The target is a DUF2285 domain-containing protein from an unclassified Mesorhizobium.

Target sequence: MKPGLLEEVPWSDDSMTVYDKENYTIYLQILDACADNATIEEMAELILGIDPALEPVRARNAVRSHIDRANWMVTTGSKHLFAG

Starting nanobody, numbered sequentially along the chain: QVQLVESGGGLAKPGGSLRLSCVATGTISSDSRMGWYRQAPGKDRELVAEIIGRFFTDYADSVKGRFTISRDDAKNAVYLQMSDLKSEDTAVYYCNILLIEVPRYRLTEYDYWGQGTRVTVSS

The two are predicted to dock like this:
């Protein structure tokens, strides 16, 4: 796993976390990969730096938690943070 | 190639207001990080305010409640509304845009800076 990344993304329903601010580019990579129909294994290896053959459970958990947070930011979070 | 043109600086009295504008001459994606930095004489450049894509705004503690950053994607512009100005706000203010692209999951970043616009707050 790349330095500074977590398997379980820290979660806040009300705000962008420090983890989110530091890893914004990871979320952009995840969203692009999802739009291209990348597999969980591809995202784990290419974006998060987890070998899915060696650590399949960690890979799946990490990709899922990052997908969930990235989707929250694009939908719920962006409406909250930029609501004028 | 993106070029940034800053405007809106000048002389203000304490308690006054100024609005800084930064207009980009190239294509700016909604995913970009945009910000205002300032550098006072003899000090390091410091972050004043930033917008991170469509998700997050952040402010230096010294300007919270007084300054507001905003963006207008249709005009390729970012703004800094400065209110309740103080002498310690005197600095050259720089616009920064970090253009982010992620083709095929590869991260590419392009860092652009304006020339700076001077803000002077004096009685």
């Amino acid at each position: 796993m790349k330095p500074g990344l977590l398997e379980e993304v820290p979660w806040s329903d009300d705000s962008m976390t420090v983890y989110d601010k530091e890893n914004y580019t990871i979320y952009l990579q995840i969203l692009d990969a999802c739009a291209d129909n990348a597999t969980i294994e591809e995202m784990a290896e290419l974006i998060l730096g987890i070998d899915p053959a060696l650590e399949p459970v960690r890979a799946r958990n990490a990709v899922r938690s990052h997908i969930d947070r990235a989707n929250w930011m694009v939908t719920t979070g962006s409406k909250h943070l930029f609501a004028g | 190639q993106v070029q940034l043109v800053e405007s809106g600086g000048g002389l203000a009295k304490p308690g006054g207001s100024l609005r800084l504008s930064c207009v980009a001459t190239g294509t700016i994606s909604s995913d970009s990080r945009m910000g205002w930095y300032r550098q006072a004489p003899g000090k390091d450049r410091e972050l004043v305010a930033e917008i991170i894509g469509r998700f997050f705004t952040d402010y230096a503690d010294s300007v919270k409640g007084r300054f507001t950053i905003s963006r207008d994607d249709a005009k390729n512009a970012v703004y800094l509304q400065m209110s309740d100005l103080k002498s310690e706000d005197t600095a050259v203010y720089y616009c920064n845009i970090l253009l982010i692209e992620v083709p095929r999951y590869r991260l590419t970043e392009y860092d652009y800076w304006g020339q700076g616009t001077r803000v002077t707050v004096s009685s």

All structures and outcomes here are computed, and none has been confirmed by experiment.

## Step 1: D31G + F55Y + Y105F

The binder's D31 hydrogen-bonds through the backbone to target Y24, F55 lies against target M16, Y24, M73 and V74, and Y105 rests on a hydrophobic target patch of A33, A38, L46 and I47. When introduced into this binder, the substitutions have essentially no predicted effect on binding, so the starting design remains the parent sequence. G31 loses the hydrogen bond, Y55 shifts toward target S78 and L81, and F105 adds target E42 and M43. Gains and losses may cancel.

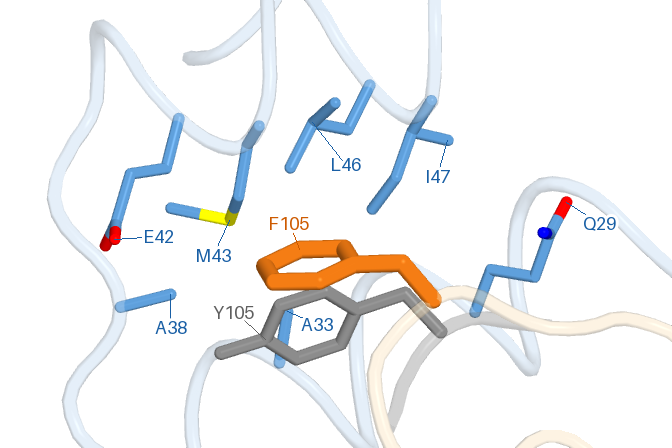
Y105F beside target A33, A38, L46 and I47, with the old side chain gray, the new one orange and target residues blue. These views use one predicted model apiece and draw its polar contacts as dashes; a bond that most other predictions lack is treated as absent in the text.

## Step 2: G53N + R54K + F56A

In CDR2, G53 grazes target Y24 and F82, R54 leans on that same F82, and F56 sits against target M16, K21 and L81. This combination weakens predicted affinity and is dropped. The variant cannot be placed reliably, but alanine would probably leave the ring's space unfilled.

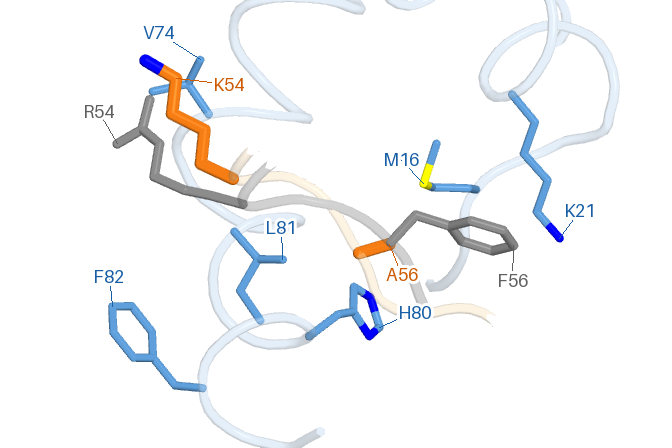
F56A and R54K with target M16, K21, L81 and F82.

## Step 3: R33Y + G53N + F56I

The binder's G53 and F56 change again, now with R33, which lightly brushes target K21. This form is expected to grip the target less tightly than the parent sequence. Its binding geometry is uncertain. Isoleucine may be a poor replacement for a flat ring, or position 53 may need glycine's backbone freedom.

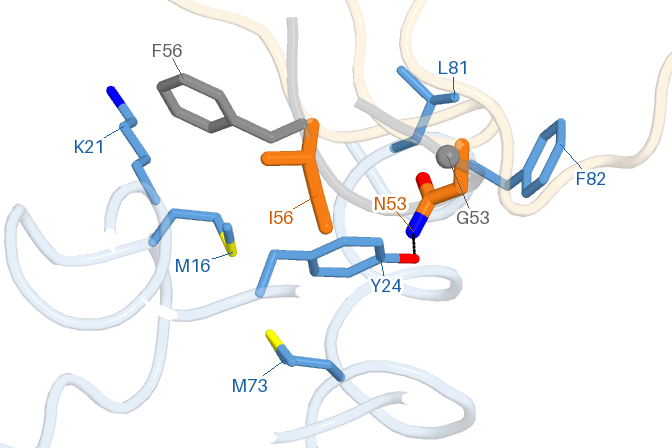
F56I and G53N with target M16, K21, Y24 and L81.

## Step 4: F55H + F56S + Y105D

The binder's F55 and F56 cover the surface around target M16, while Y105 covers the patch around target L46. The computed verdict is reduced binding. No dependable arrangement emerges, plausibly because polar side chains now face both hydrophobic surfaces.

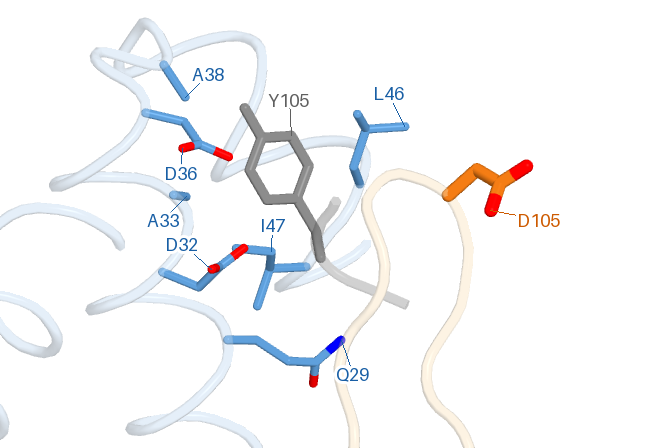
Y105D overlaid on the parent's pose, near target D32, A33, L46 and I47.

## Step 5: I52R + R54K + D58T

The binder's I52 touches target Y24, R54 touches target F82, and D58 forms a salt bridge with target K21. For this trio, predicted binding is lower. The new contacts cannot be read with confidence, but removing an acid and adding an arginine probably makes CDR2 a worse partner for the target's lysine.

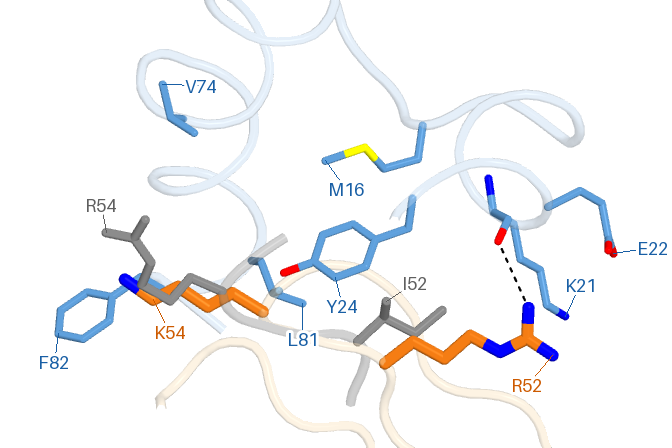
R54K and I52R with target K21, Y24 and F82.

## Step 6: I52L + D58N + Y105K

The binder residues replaced are I52 on target Y24, D58 paired with target K21, and Y105 on the hydrophobic patch. In silico, affinity declines relative to the parent sequence, and the docking is unresolved. Asparagine cannot form the salt bridge and lysine is costly to bury, so either could contribute.

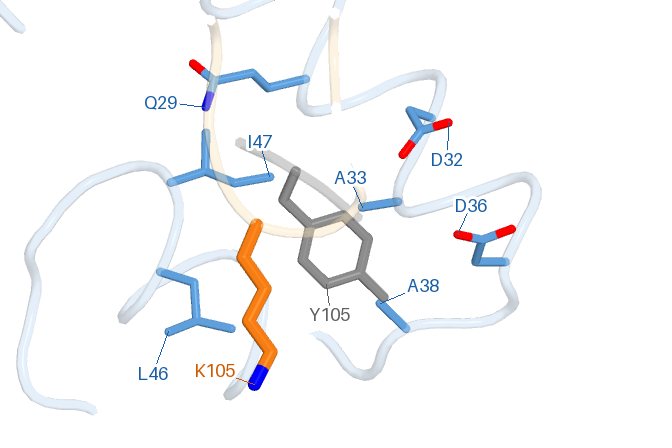
Y105K overlaid on the parent's pose, near target A33, A38, L46 and I47.

## Step 7: F55N + Y105R + L107F

The binder's F55 meets target M73 and V74, Y105 meets target L46 and I47, and L107 contacts target T25. Introduced together, these substitutions are predicted to impair binding. There is no trustworthy pose, though I suspect the loss of rings from both hydrophobic surfaces, as in step 4.

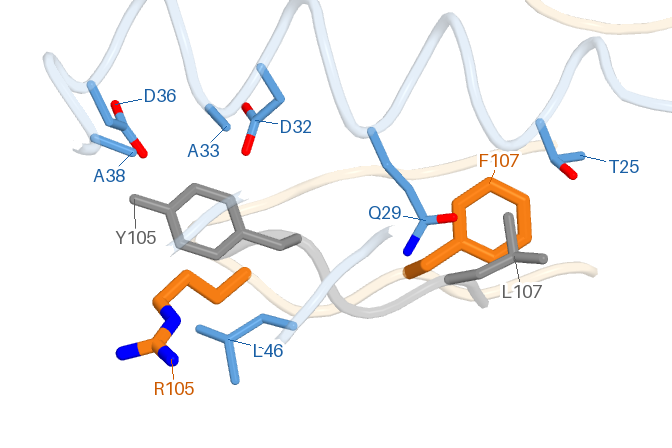
Y105R and L107F overlaid on the parent's pose, near target T25, Q29, A33 and L46.

## Step 8: I100V + R104G + L107V

In CDR3, I100 contacts target Y24 and L28, R104 skims target D32, and L107 rests on target T25. Trimming them leaves modelled affinity about as it is, and the parent sequence stays. V100 keeps only target L28, while V107 adds target Q29. These positions seem to tolerate smaller side chains.

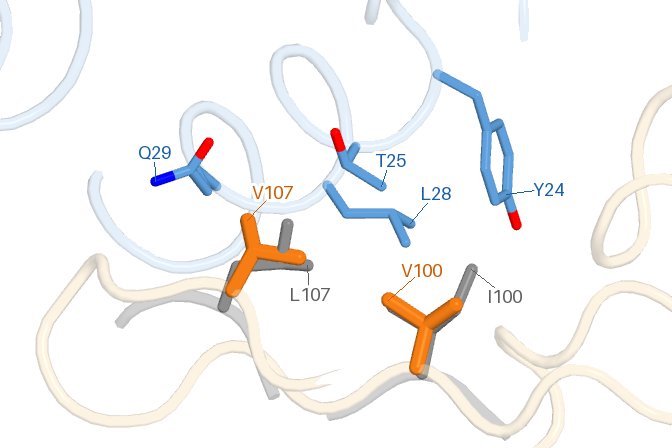
I100V and L107V with target Y24, T25, L28 and Q29.

## Step 9: I52V + F56W + Y105F

The binder's I52 touches target Y24, F56 spans target M16, K21 and L81, and Y105 occupies its patch with backbone hydrogen bonds to target Q29 and D32. This form is predicted to grip the target far more tightly and becomes the parent sequence.

V52 keeps target Y24, and W56 now reaches it too, giving up target L81. F105 loses those hydrogen bonds but adds target E42 and M43. Perhaps valine makes room for the larger indole, while phenylalanine avoids burying a hydroxyl. Y105F brought no net gain with different partners in step 1, but no variant isolates any of the three.

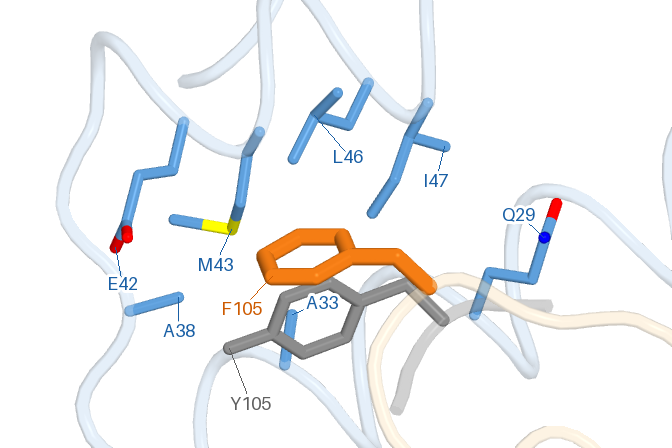
Y105F among target A33, A38, E42, M43, L46 and I47.

## Step 10: L99N + R104N + L107A

In the new parent sequence, L99 has no persistent target contact, R104 forms salt bridges with target D36 and E42, and L107 touches target T25. The computed verdict is improved binding, and all three substitutions are carried forward.

N99 stays off the target, N104 only grazes target D32, and A107 contacts target Q29, to which the binder's F105 regains a backbone hydrogen bond. Smaller side chains may let the loop settle against the helix, but the contacts do not really explain a gain that comes with losing salt bridges.

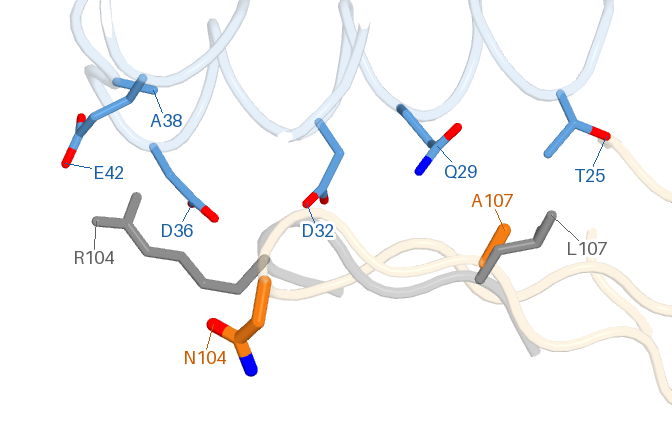
R104N and L107A with target T25, Q29, D36 and E42.

## Step 11: F55W + N104G + R106H

The binder's F55 now lies against target Y24, M73, V74 and S78, while N104 and R106 brush target D32 and Q29, respectively. For this set, predicted binding is lower. W55 reaches target M16 and L28 and hydrogen-bonds to the backbone of target M73. However, the binder's D31 loses its bond to target Y24, and I100 comes off target L28. The bigger ring may be displacing its neighbors.

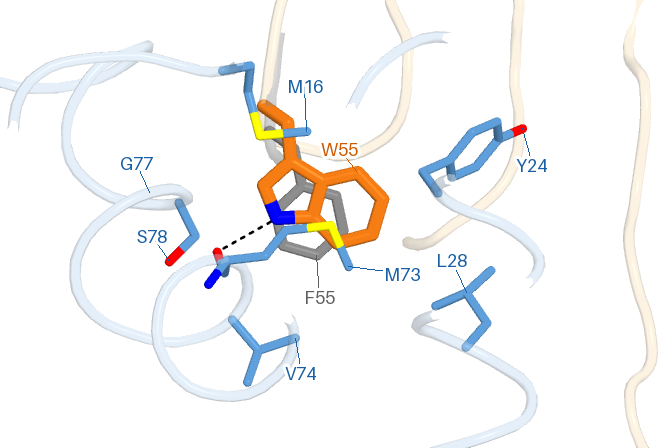
F55W among target M16, Y24, L28, M73 and S78.

## Step 12: R33S + N104H + R106S

The binder's R33, N104 and R106 make only glancing contact with target K21, D32 and Q29, respectively. In silico, affinity falls far below that of the parent sequence. Both serines remain peripheral, H104 gains a backbone hydrogen bond to target D32, and the binder's E109 bonds to target T25. These contacts do not account for the drop.

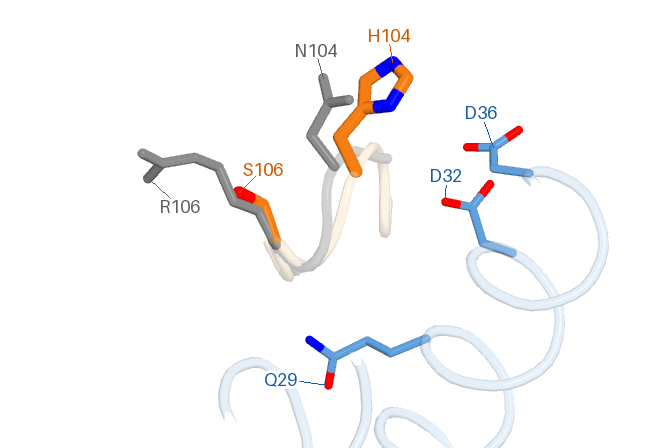
N104H and R106S with target Q29, D32 and D36.

## Step 13: G53E + W56R + R106K

The binder's W56 nestles against target M16, K21 and Y24, while G53 and R106 sit at the interface's margins. Introduced into the parent sequence, these substitutions severely impair predicted binding and leave the pose uncertain. Arginine would replace a broad ring with a positive charge beside target K21, a likely mismatch, though losing the glycine could also matter.

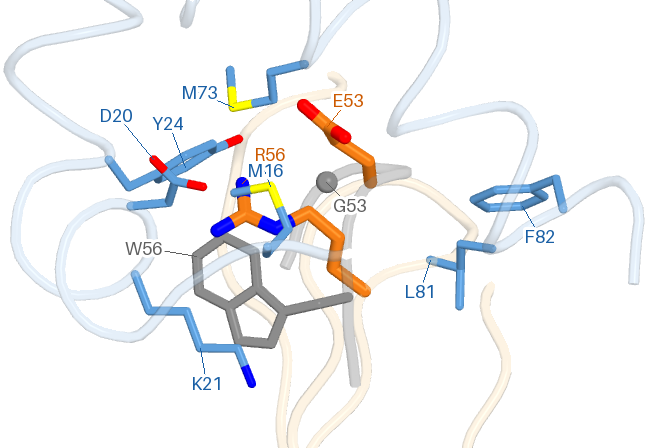
W56R and G53E overlaid on the parent's pose, near target M16, K21 and Y24.

## Step 14: F105W + R106F

The binder's F105 covers target A33, A38, E42, L46 and I47, and R106 skims target Q29. This pair weakens modelled affinity. W105 keeps the patch and even adds a hydrogen bond to target D36, while F106 stays marginal, so the contacts offer no explanation. The indole may fit less comfortably, or the arginine may help indirectly.

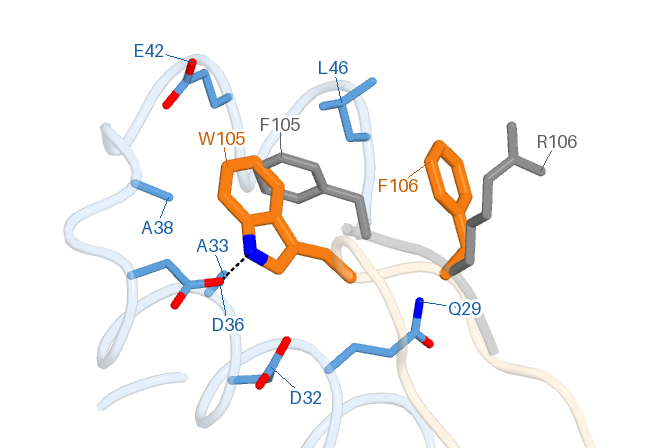
F105W and R106F with target Q29, D36, E42 and L46.

## Step 15: R54S + T57K + F105D

The binder's R54 leans on target F82, T57 just reaches target L81, and F105 fills the hydrophobic patch. This form is expected to grip far less tightly, and it finds no reliable placement. Aspartate probably suits the patch badly, since its nonpolar floor is rimmed by the target's acidic D32, D36 and E42.

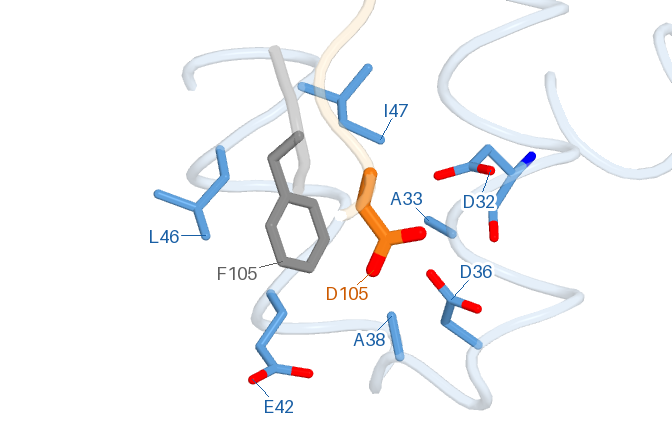
F105D overlaid on the parent's pose, near target D32, D36, E42 and L46.

## Step 16: V102H + F105R

The binder's V102 lies along target L28, Q29 and D32, next to the patch under F105. The computed verdict is sharply reduced binding, with no well-defined complex. The acidic rim apparently cannot compensate for putting arginine on a hydrophobic floor, and histidine may also crowd the helix.

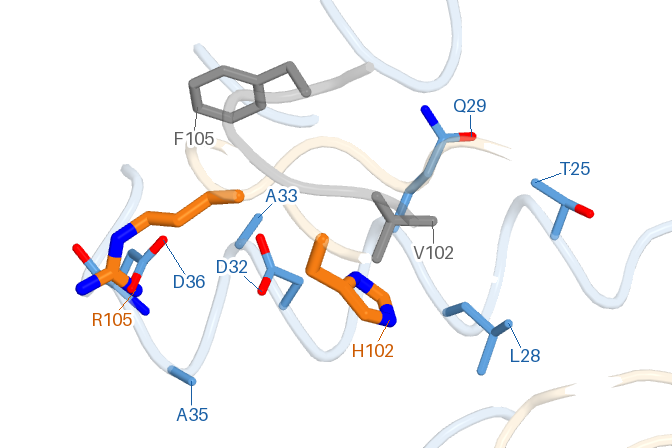
F105R and V102H overlaid on the parent's pose, near target L28, Q29, D32 and A33.

## Step 17: P103R + Y110D

The binder's P103 grazes target D32, and Y110 makes no lasting target contact. For this pair, predicted binding is higher, and both substitutions are kept. Neither new side chain engages the target any further. Elsewhere, the binder's R33 gains contact with target Y24 and a hydrogen bond to the backbone of target K21, T57 settles on target L81, and F55 leaves target S78. The benefit may be indirect, through a small shift in how the loops sit.

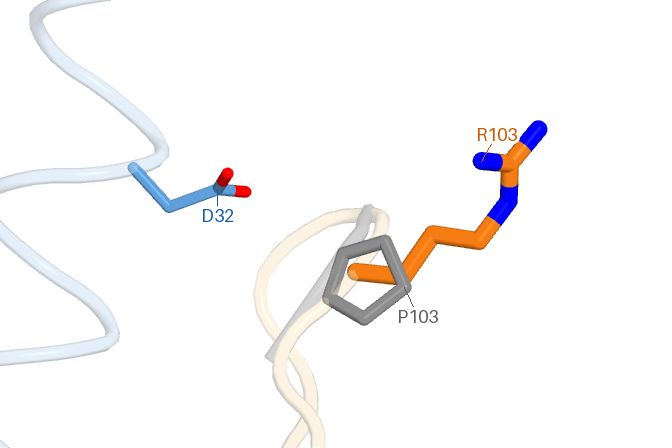
P103R beside target D32.

## The resulting design

The best design carries I52V + F56W + L99N + P103R + R104N + Y105F + L107A + Y110D. Its interface is modelled with confidence, and it is predicted to bind far better than the starting nanobody.

Final sequence: QVQLVESGGGLAKPGGSLRLSCVATGTISSDSRMGWYRQAPGKDRELVAEIVGRFWTDYADSVKGRFTISRDDAKNAVYLQMSDLKSEDTAVYYCNILNIEVRNFRATEDDYWGQGTRVTVSS

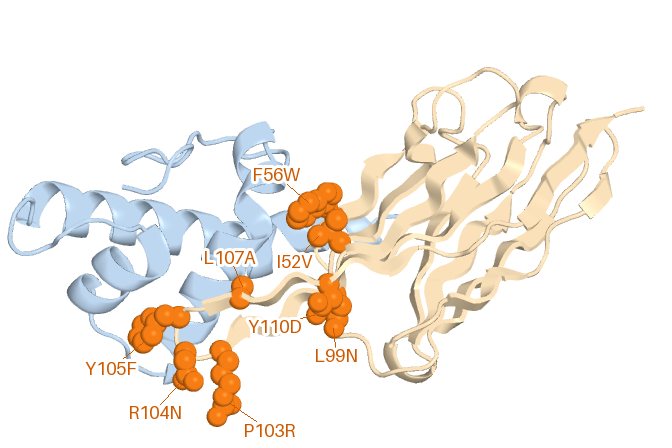
The final complex, with the target pale blue, the binder pale orange and side chains that differ from the start as orange spheres.

## What this target wants

The predictions favor aromatic anchors on two hydrophobic surfaces, although substitutions always came in groups, so each position's role is an inference. In CDR2, they favor tryptophan at 56 against target M16, K21 and Y24, a small hydrophobe at 52, phenylalanine at 55 against target M73 and V74, and aspartate at 58 to pair with target K21. In CDR3, they favor phenylalanine at 105 on target A33, A38, L46 and I47. Between the anchors, the binder's aliphatic I100 and V102 cover target L28, while its D31, R33 and E109 supply hydrogen bonds along the same helix. Binder positions 104 and 107 can be small.

The predictions argue against a charge at binder position 105, a nonaromatic residue at 56, or losing the acid at 58. Every variant that replaces the binder's G53, R54 or R106 also fares worse, so these are best changed cautiously. Extra bulk is no sure gain either: variants with tryptophan at 55 or 105 make new contacts yet have weaker predicted binding.